Shaping a nanobody against the repressor DasR

The starting design is a 125-residue nanobody that rests its framework and its CDR1, CDR2 and CDR3 loops against the HTH-type transcriptional repressor DasR. All structures and binding effects here are computed and judged by a model's score, not measured.

Target: MEKNQSLHAYIKEELLNRIKTNKYKKGEKIPTELELCEDFGVSRTTIRTALNQLTLEGYLNRHQGRGTFVADQKVKQTLSQTVKRYSDQVAIQGKEAEITVLDIQVIPANEYIEHSLDVSLNDPIQRVERVRKANMEPTQYEISYIPWNVAPGITKTQAESSLYAALKEEFQVHIAKTIEHVEITLADERASSHLNCEQGAPCFYIETVAENEKGEKVEYSRAFFRGDKTNFVIERNYPFENNL

Starting nanobody: DVQLVESGGGLVQPGGSLRLSCAASGRTFSKQIFGWFRQAPGKAREFVVAINPEGDIYDAVSLEGRFTISRDNAKNTVYLQINSLRPEDTAVYYCASYEPPRGSKIPSRFAKEYWGQGTLVTVSS

Backbone model:
Amino acid sequence: MEKNQSLHAYIKEELLNRIKTNKYKKGEKIPTELELCEDFGVSRTTIRTALNQLTLEGYLNRHQGRGTFVADQKVKQTLSQTVKRYSDQVAIQGKEAEITVLDIQVIPANEYIEHSLDVSLNDPIQRVERVRKANMEPTQYEISYIPWNVAPGITKTQAESSLYAALKEEFQVHIAKTIEHVEITLADERASSHLNCEQGAPCFYIETVAENEKGEKVEYSRAFFRGDKTNFVIERNYPFENNL
Amino acid sequence: DVQLVESGGGLVQPGGSLRLSCAASGRTFSKQIFGWFRQAPGKAREFVVAINPEGDIYDAVSLEGRFTISRDNAKNTVYLQINSLRPEDTAVYYCASYEPPRGSKIPSRFAKEYWGQGTLVTVSS
Repeated sequence: MEKNQSLHAYIKEELLNRIKTNKYKKGEKIPTELELCEDFGVSRTTIRTALNQLTLEGYLNRHQGRGTFVADQKVKQTLSQTVKRYSDQVAIQGKEAEITVLDIQVIPANEYIEHSLDVSLNDPIQRVERVRKANMEPTQYEISYIPWNVAPGITKTQAESSLYAALKEEFQVHIAKTIEHVEITLADERASSHLNCEQGAPCFYIETVAENEKGEKVEYSRAFFRGDKTNFVIERNYPFENNL
Repeated sequence: DVQLVESGGGLVQPGGSLRLSCAASGRTFSKQIFGWFRQAPGKAREFVVAINPEGDIYDAVSLEGRFTISRDNAKNTVYLQINSLRPEDTAVYYCASYEPPRGSKIPSRFAKEYWGQGTLVTVSS
């Protein structure tokens, strides 16, 4: 395949642009295949291919006998080697981001926290509870555990902007590594309440341990992501063999 | 460096009250975070309460609000008010302060901690 863009890829991008600029609004029926053929001057097969790709990518929904409609867009979360602010990722997708701190408490480390953070039993741990929203819709419920001596006195304002940025800027804690364990789970009572979903709704569940440059564990978190509001994107580059 | 000296400990009856003081030396009292810890005989040191420069208070969940911290920047002193004393509150009480390593070009791992020598509180059984 040469560098020339295929006709269906061109049409796909144009239709996507119409969705992104609200020429086709969320929930709105788009023109029929025939109407699009006439508009673009192309074959039905070309239009169908573009529409099928947009549907597979989650931008459109097909309703039997009723037409094709603009879908609700999930919030994309990039799993990458760089730490990025939630608000920046949501803004790039044309959505309004918000982080609400529900509570900050100091608790004694239990055995699970002791193991997860390599702290002593009963060490003071800041338990920071947050909800992340996109366009006013809750998408993520997170509980972060940070030893007191790592970052004493984390404020709500710091946690509302970016916790990792606050750790770096206010407490000189430099995150060098995170280990994330991703599972599928069902929302419990607390997660469903804060995510505004039913108990038992499917969620991504991510446990994260963050380490500084010396390999010391500085933050442990548990996060619930609404499965119907989030997709995770992993991009891998496979260089030709001379990088081995 | 910061030096911290606790005072006000002693023997008290159950249900009584006690006020501990922590006199702090150093040039940056108003900018520091202060906390109280306690260590009962045979037990690990545990967090009681802390206060930041803005006056925000961080309580240990398990202590039922019986412990109140305050600061007096004019006297460079931090206080711990202990109410409704119980025999299980018998412990050595320690004052601590914390300075994050602001402006350092060399990354630091944790906030710098300073500790007092402690003051003994005994609640008769």

Numbering is sequential along each chain, not by an antibody scheme. The binder's F47, A50, Y58 and Y98 gather around target W148, while its I33, Y98 and A111 meet target P152. Binder F37 and V61 lie against target P124 and Q105, and CDR3 reaches toward target Q172, H174 and E216. Each step substitutes binder residues in the best design so far.

1. Problem: Y58 packs against target W148 and G153 and hydrogen-bonds to the G153 backbone, while Y98 contacts target W148 and P152. What does Y58->F + Y98->T do? Solution: It brings a large predicted loss, and the model cannot place the binder reliably. Removing a hydroxyl at 58 or a ring at 98 could be responsible.

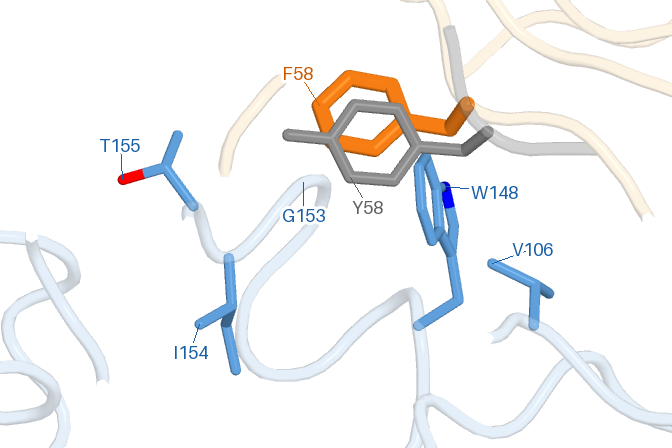
Y58->F near target W148 and G153, with the old side chain gray, the new one orange and target residues blue. Each close-up shows one of several predicted models, with close polar atoms joined by dashes; the text goes by what most predictions agree on, which may be fewer bonds.

2. Problem: Y98 lies against target W148 and P152, and S108 grazes target Q172. How does Y98->I + S108->N fare? Solution: It is inferior by the score, with an uncertain pose. Isoleucine is hydrophobic but may be a poor stand-in for a flat ring, though asparagine's share is unknown.

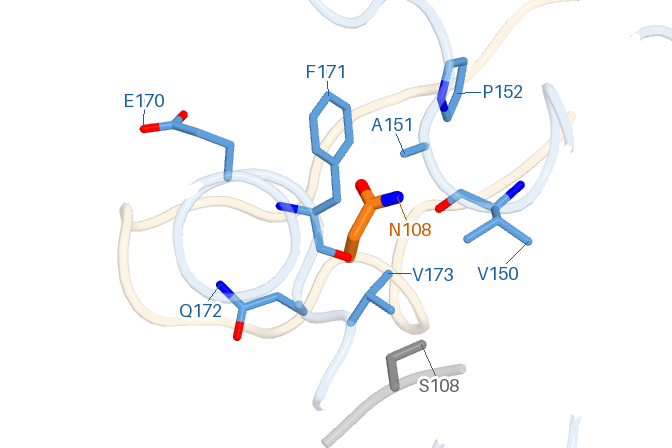
S108->N near target F171 and Q172, with the variant laid onto the earlier pose.

3. Problem: E113, in CDR3, has no lasting contact with the target. Does E113->N matter? Solution: The predicted loss is large, and no dependable pose emerges. Contacts do not explain this; perhaps the glutamate supports the loop's shape.

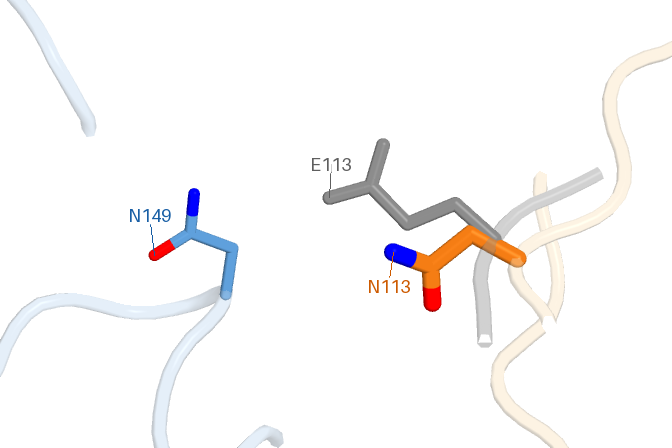
E113->N with target N149.

4. Problem: S108 skims target Q172, and A111 sits against target P152. What follows from S108->R + A111->E? Solution: A predicted loss, with the placement unresolved. Both substitutions add bulk and charge, and glutamate may suit the nonpolar proline ring poorly, but neither is isolated.

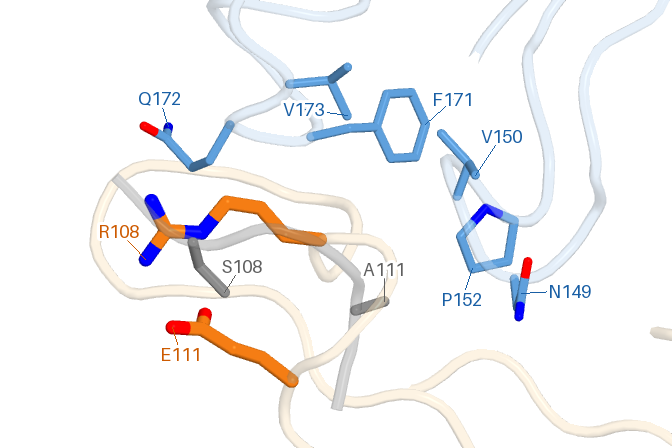
S108->R + A111->E near target P152 and Q172, with the variant laid onto the earlier pose.

5. Problem: D59 only brushes target V106, as S108 does target Q172. What about D59->H + S108->L? Solution: The pair is far inferior by the score and yields no trustworthy pose. Such light original contacts do not account for the drop.

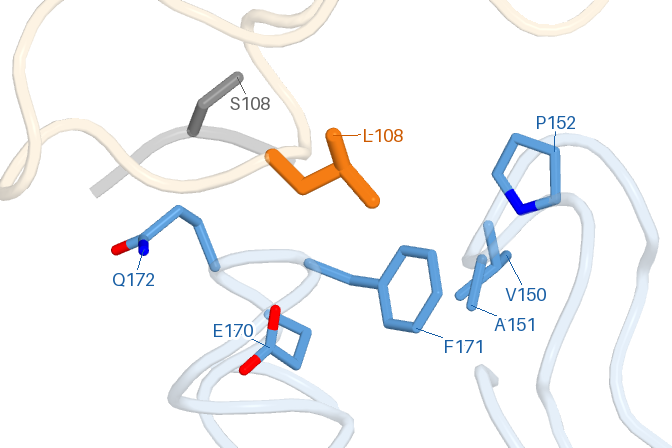
S108->L near target F171 and Q172, with the variant laid onto the earlier pose.

6. Problem: Y98 spans target W148 and P152. What does Y98->T do alone? Solution: It causes a large predicted loss, again without a settled pose. Threonine is probably too short to cover both rings, and this substitution could by itself explain step 1.

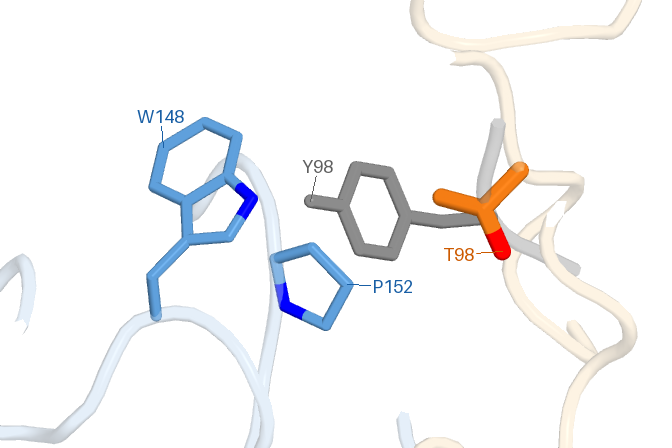
Y98->T beside target W148 and P152.

7. Problem: At that same contact with target W148 and P152, how does the more hydrophobic Y98->I compare with tyrosine? Solution: It is far inferior by the score, and the pose is unreliable. Hydrophobicity alone seems insufficient; the site likely rewards tyrosine's reach and broad aromatic face.

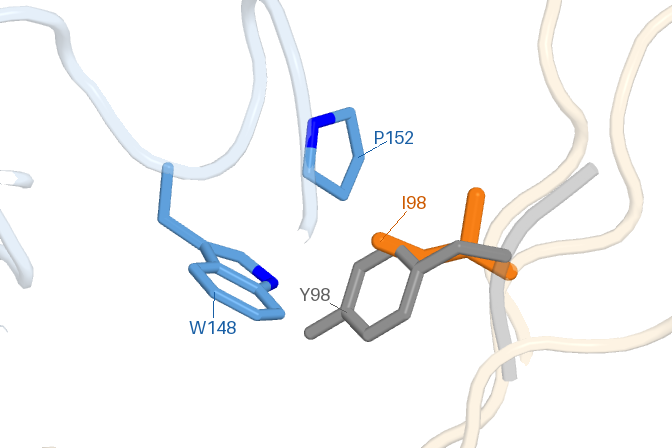
Y98->I beside target W148 and P152.

8. Problem: G103, in CDR3, makes no steady target contact. What happens with G103->P? Solution: A large predicted gain makes this the best design so far. P103 only grazes target Q172, but the binder's S104 backbone now hydrogen-bonds to Q172, its S108 bonds to the target H174 backbone, and its P107 packs against target K214. Binder R109 and F110 give up packing with target E216 and N149, respectively. Proline restricts the backbone, so it probably holds the loop in a shape that suits this surface.

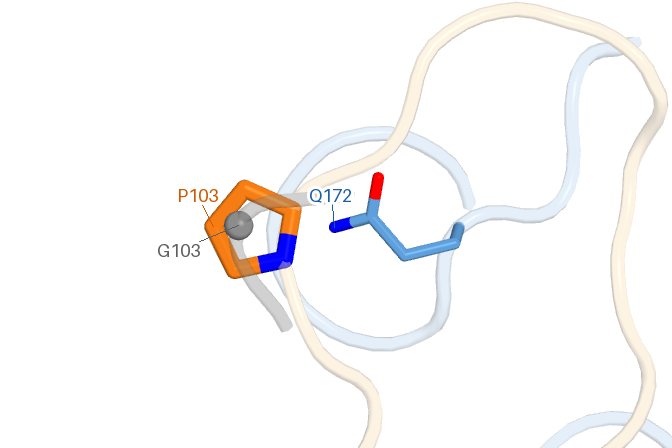
G103->P near target Q172.

9. Problem: Y98 still covers target W148 and P152. S108 now touches target N212 and hydrogen-bonds with target H174, E213 and K214. What comes of Y98->G + S108->R? Solution: A large predicted loss, with no reliable placement. Glycine removes the side chain at 98 entirely, which fits the earlier losses there, although arginine may contribute.

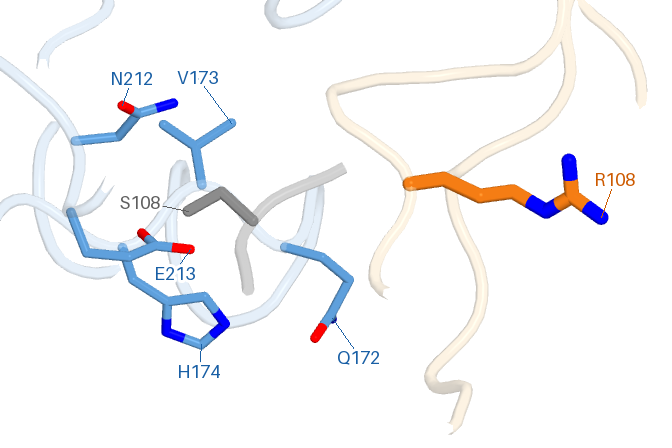
S108->R near target H174, N212 and E213, with the variant laid onto the earlier pose.

10. Problem: P101 packs against target Q172, and S108 bonds with target H174, E213 and K214. How does P101->V + S108->R score? Solution: It is far inferior. V101 merely skims target Q172, R108 hardly reaches target K214, and binder S104 and R109 lose their backbone hydrogen bonds to Q172. Arginine may be too bulky, or valine may loosen the loop.

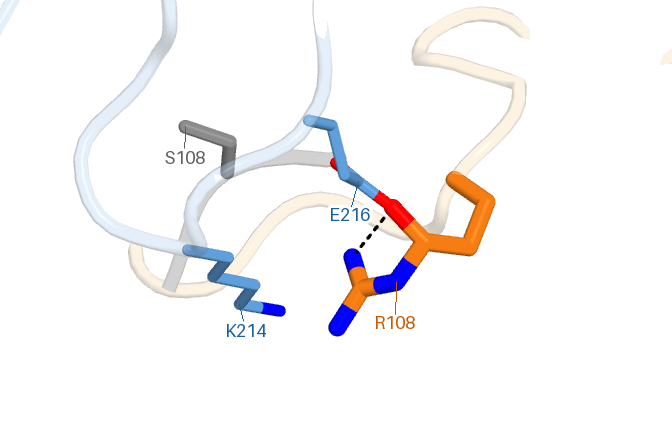
S108->R near target K214 and E216, with the old binder laid onto the new pose.

11. Problem: Y58 contacts target W148 and G153 and bonds to the backbone of target G153 and I154. R109 shares a backbone hydrogen bond with target Q172. What does Y58->F + R109->S give? Solution: A predicted gain, and both substitutions carry forward. F58 keeps the packing without the hydrogen bonds, and S109 lightly touches target F171 and Q172. Binder A44 gains contact with target N122, while binder V61 loses its backbone bond to target V106. The hydroxyl at 58 appears dispensable, though neither substitution can be credited alone.

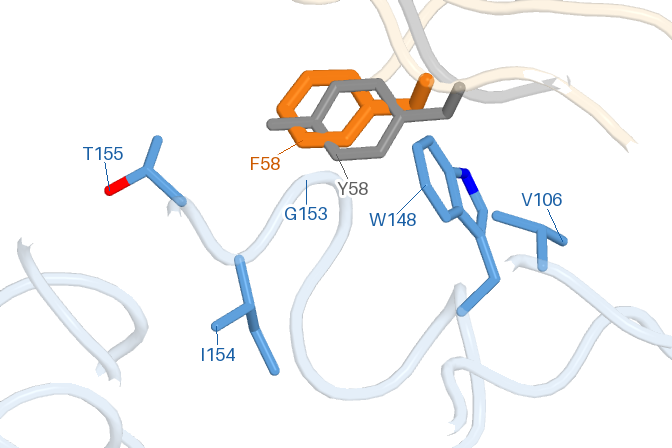
Y58->F near target W148, G153 and I154.

12. Problem: F58 rests on target W148 and G153, and P103 brushes target Q172. What is the effect of F58->L + P103->L? Solution: The predicted loss is large, and the pose shifts. L58 leaves W148 and packs against target I104, V106 and G153, while L103 has no steady contact. Binder I33 moves onto target W148 and G153, and binder S104 and S108 lose their bonds to target H174. Losing the aromatic ring, the proline's stiffness or both could explain it.

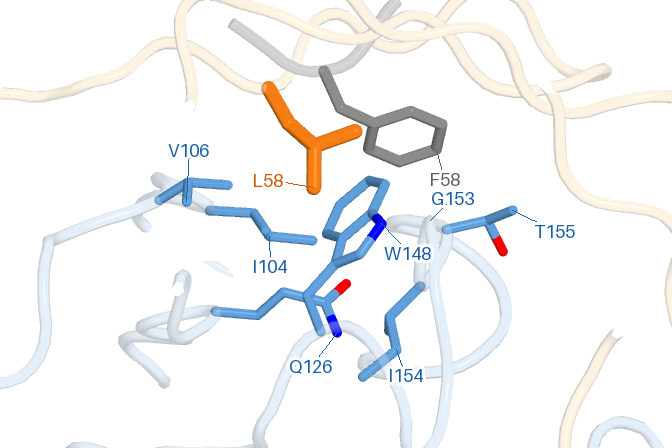
F58->L among target I104, V106, W148 and G153.

13. Problem: P100 scarcely touches target E170, and P107 grazes target E213 and K214. How does P100->I + P107->T compare? Solution: It is superior by the score and becomes the best design so far. I100 packs against target P152 and F171, while T107 stays in light contact with target H174, E213 and K214. Binder P103 takes over from P101 against target Q172, and binder I33 leaves target P152. Isoleucine covering a nonpolar patch is a plausible reason, but it is not tested alone.

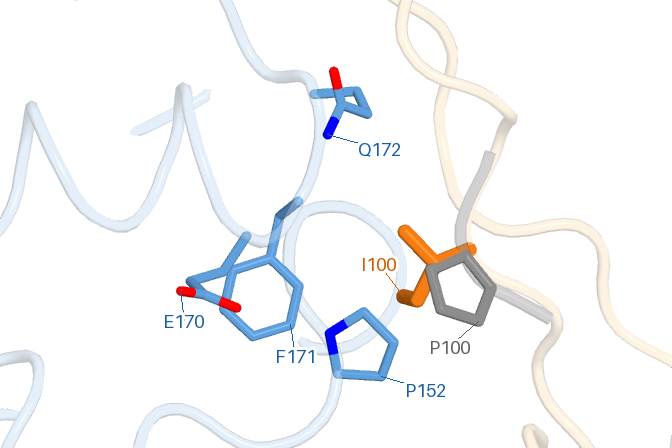
P100->I near target P152, E170 and F171.

14. Problem: E54 has no steady target contact, and R102 just brushes target Q172. What does E54->S + R102->T change? Solution: The score is about level, so neither is kept. S54 remains away from the target and T102 still grazes Q172, suggesting that these charges contribute little.

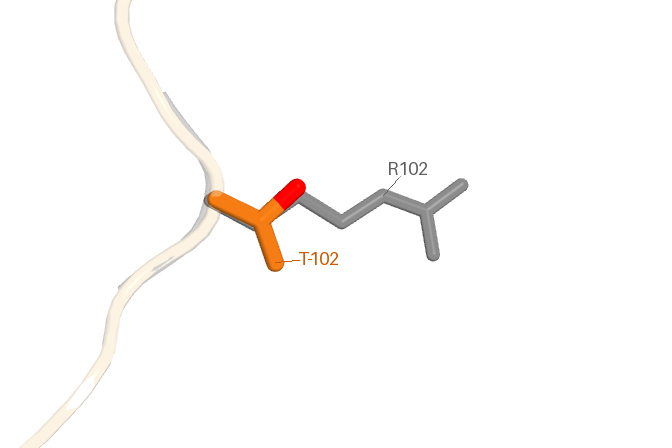
R102->T, with no target residue close enough to be drawn.

15. Problem: S108 touches target N212 and hydrogen-bonds with target H174, E213 and K214. What results from S108->P? Solution: Predicted binding is essentially unchanged, and serine stays. P108 packs against target Q172, and binder S104 loses its bond to target H174. Binder T107 now contacts target N212 and hydrogen-bonds to target E213, which may compensate for the missing serine.

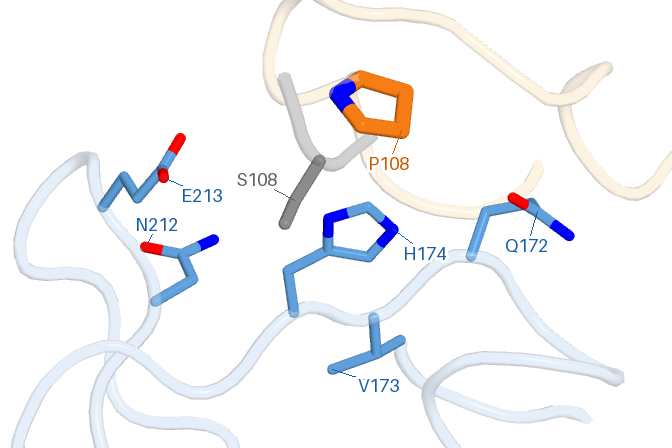
S108->P near target Q172, H174 and E213.

16. Problem: R102 lightly touches target Q172. What does R102->T do by itself? Solution: The score holds roughly steady, and it is not adopted. T102 has no lasting target contact, so this position seems peripheral, as in step 14.

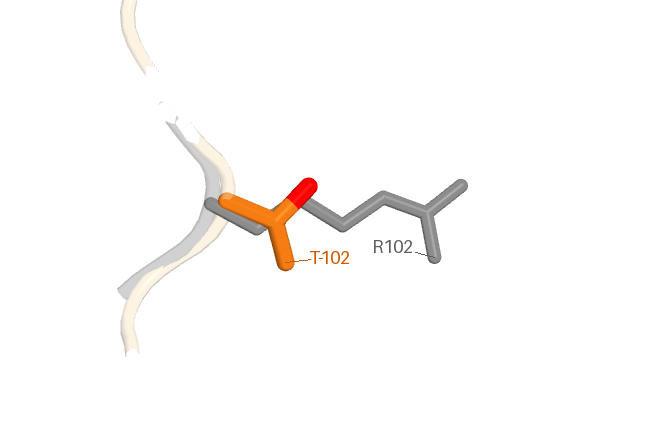
R102->T, with no target residue near enough to be shown.

The best design overall comes from step 13 and carries Y58->F + P100->I + G103->P + P107->T + R109->S. It is far superior to the start by the score, and its predicted interface is confident.

Final nanobody: DVQLVESGGGLVQPGGSLRLSCAASGRTFSKQIFGWFRQAPGKAREFVVAINPEGDIFDAVSLEGRFTISRDNAKNTVYLQINSLRPEDTAVYYCASYEIPRPSKITSSFAKEYWGQGTLVTVSS

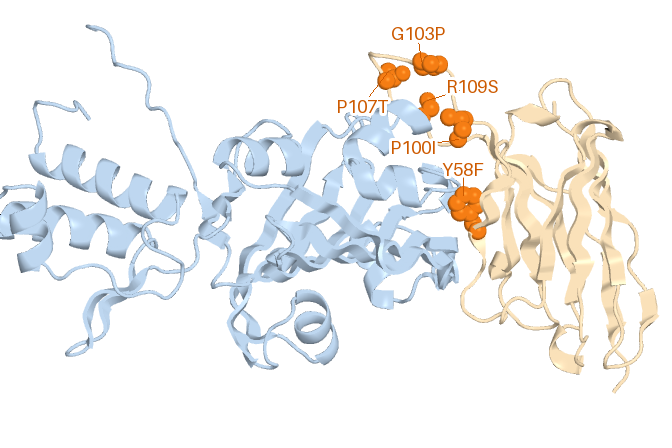
The final complex, with the target pale blue, the binder pale orange and side chains that differ from the start as orange spheres.

The predictions favor aromatic cover for target W148 and P152: tyrosine at binder position 98, with phenylalanine at 47 and 58. Around this core, the best design sets hydrophobic I100 against target P152 and F171, small A111 against P152, and F110 against target V150 and V218. Its F37, A44 and V61 extend the contact to target P124, N122 and Q105.

Toward target Q172, H174 and N212 to K214, the predictions favor a shaped CDR3, with proline at binder 103 and a compact serine or proline at 108. Binder positions 54 and 102 tolerate the small polar residues tried. The predictions disfavor threonine or isoleucine at 98 and asparagine at 113, even though E113 makes no steady contact. Glycine at 98, valine at 101, leucine at 58 or 103, histidine at 59, glutamate at 111 and larger residues at 108 also warrant caution, though they lose only in combination with other substitutions.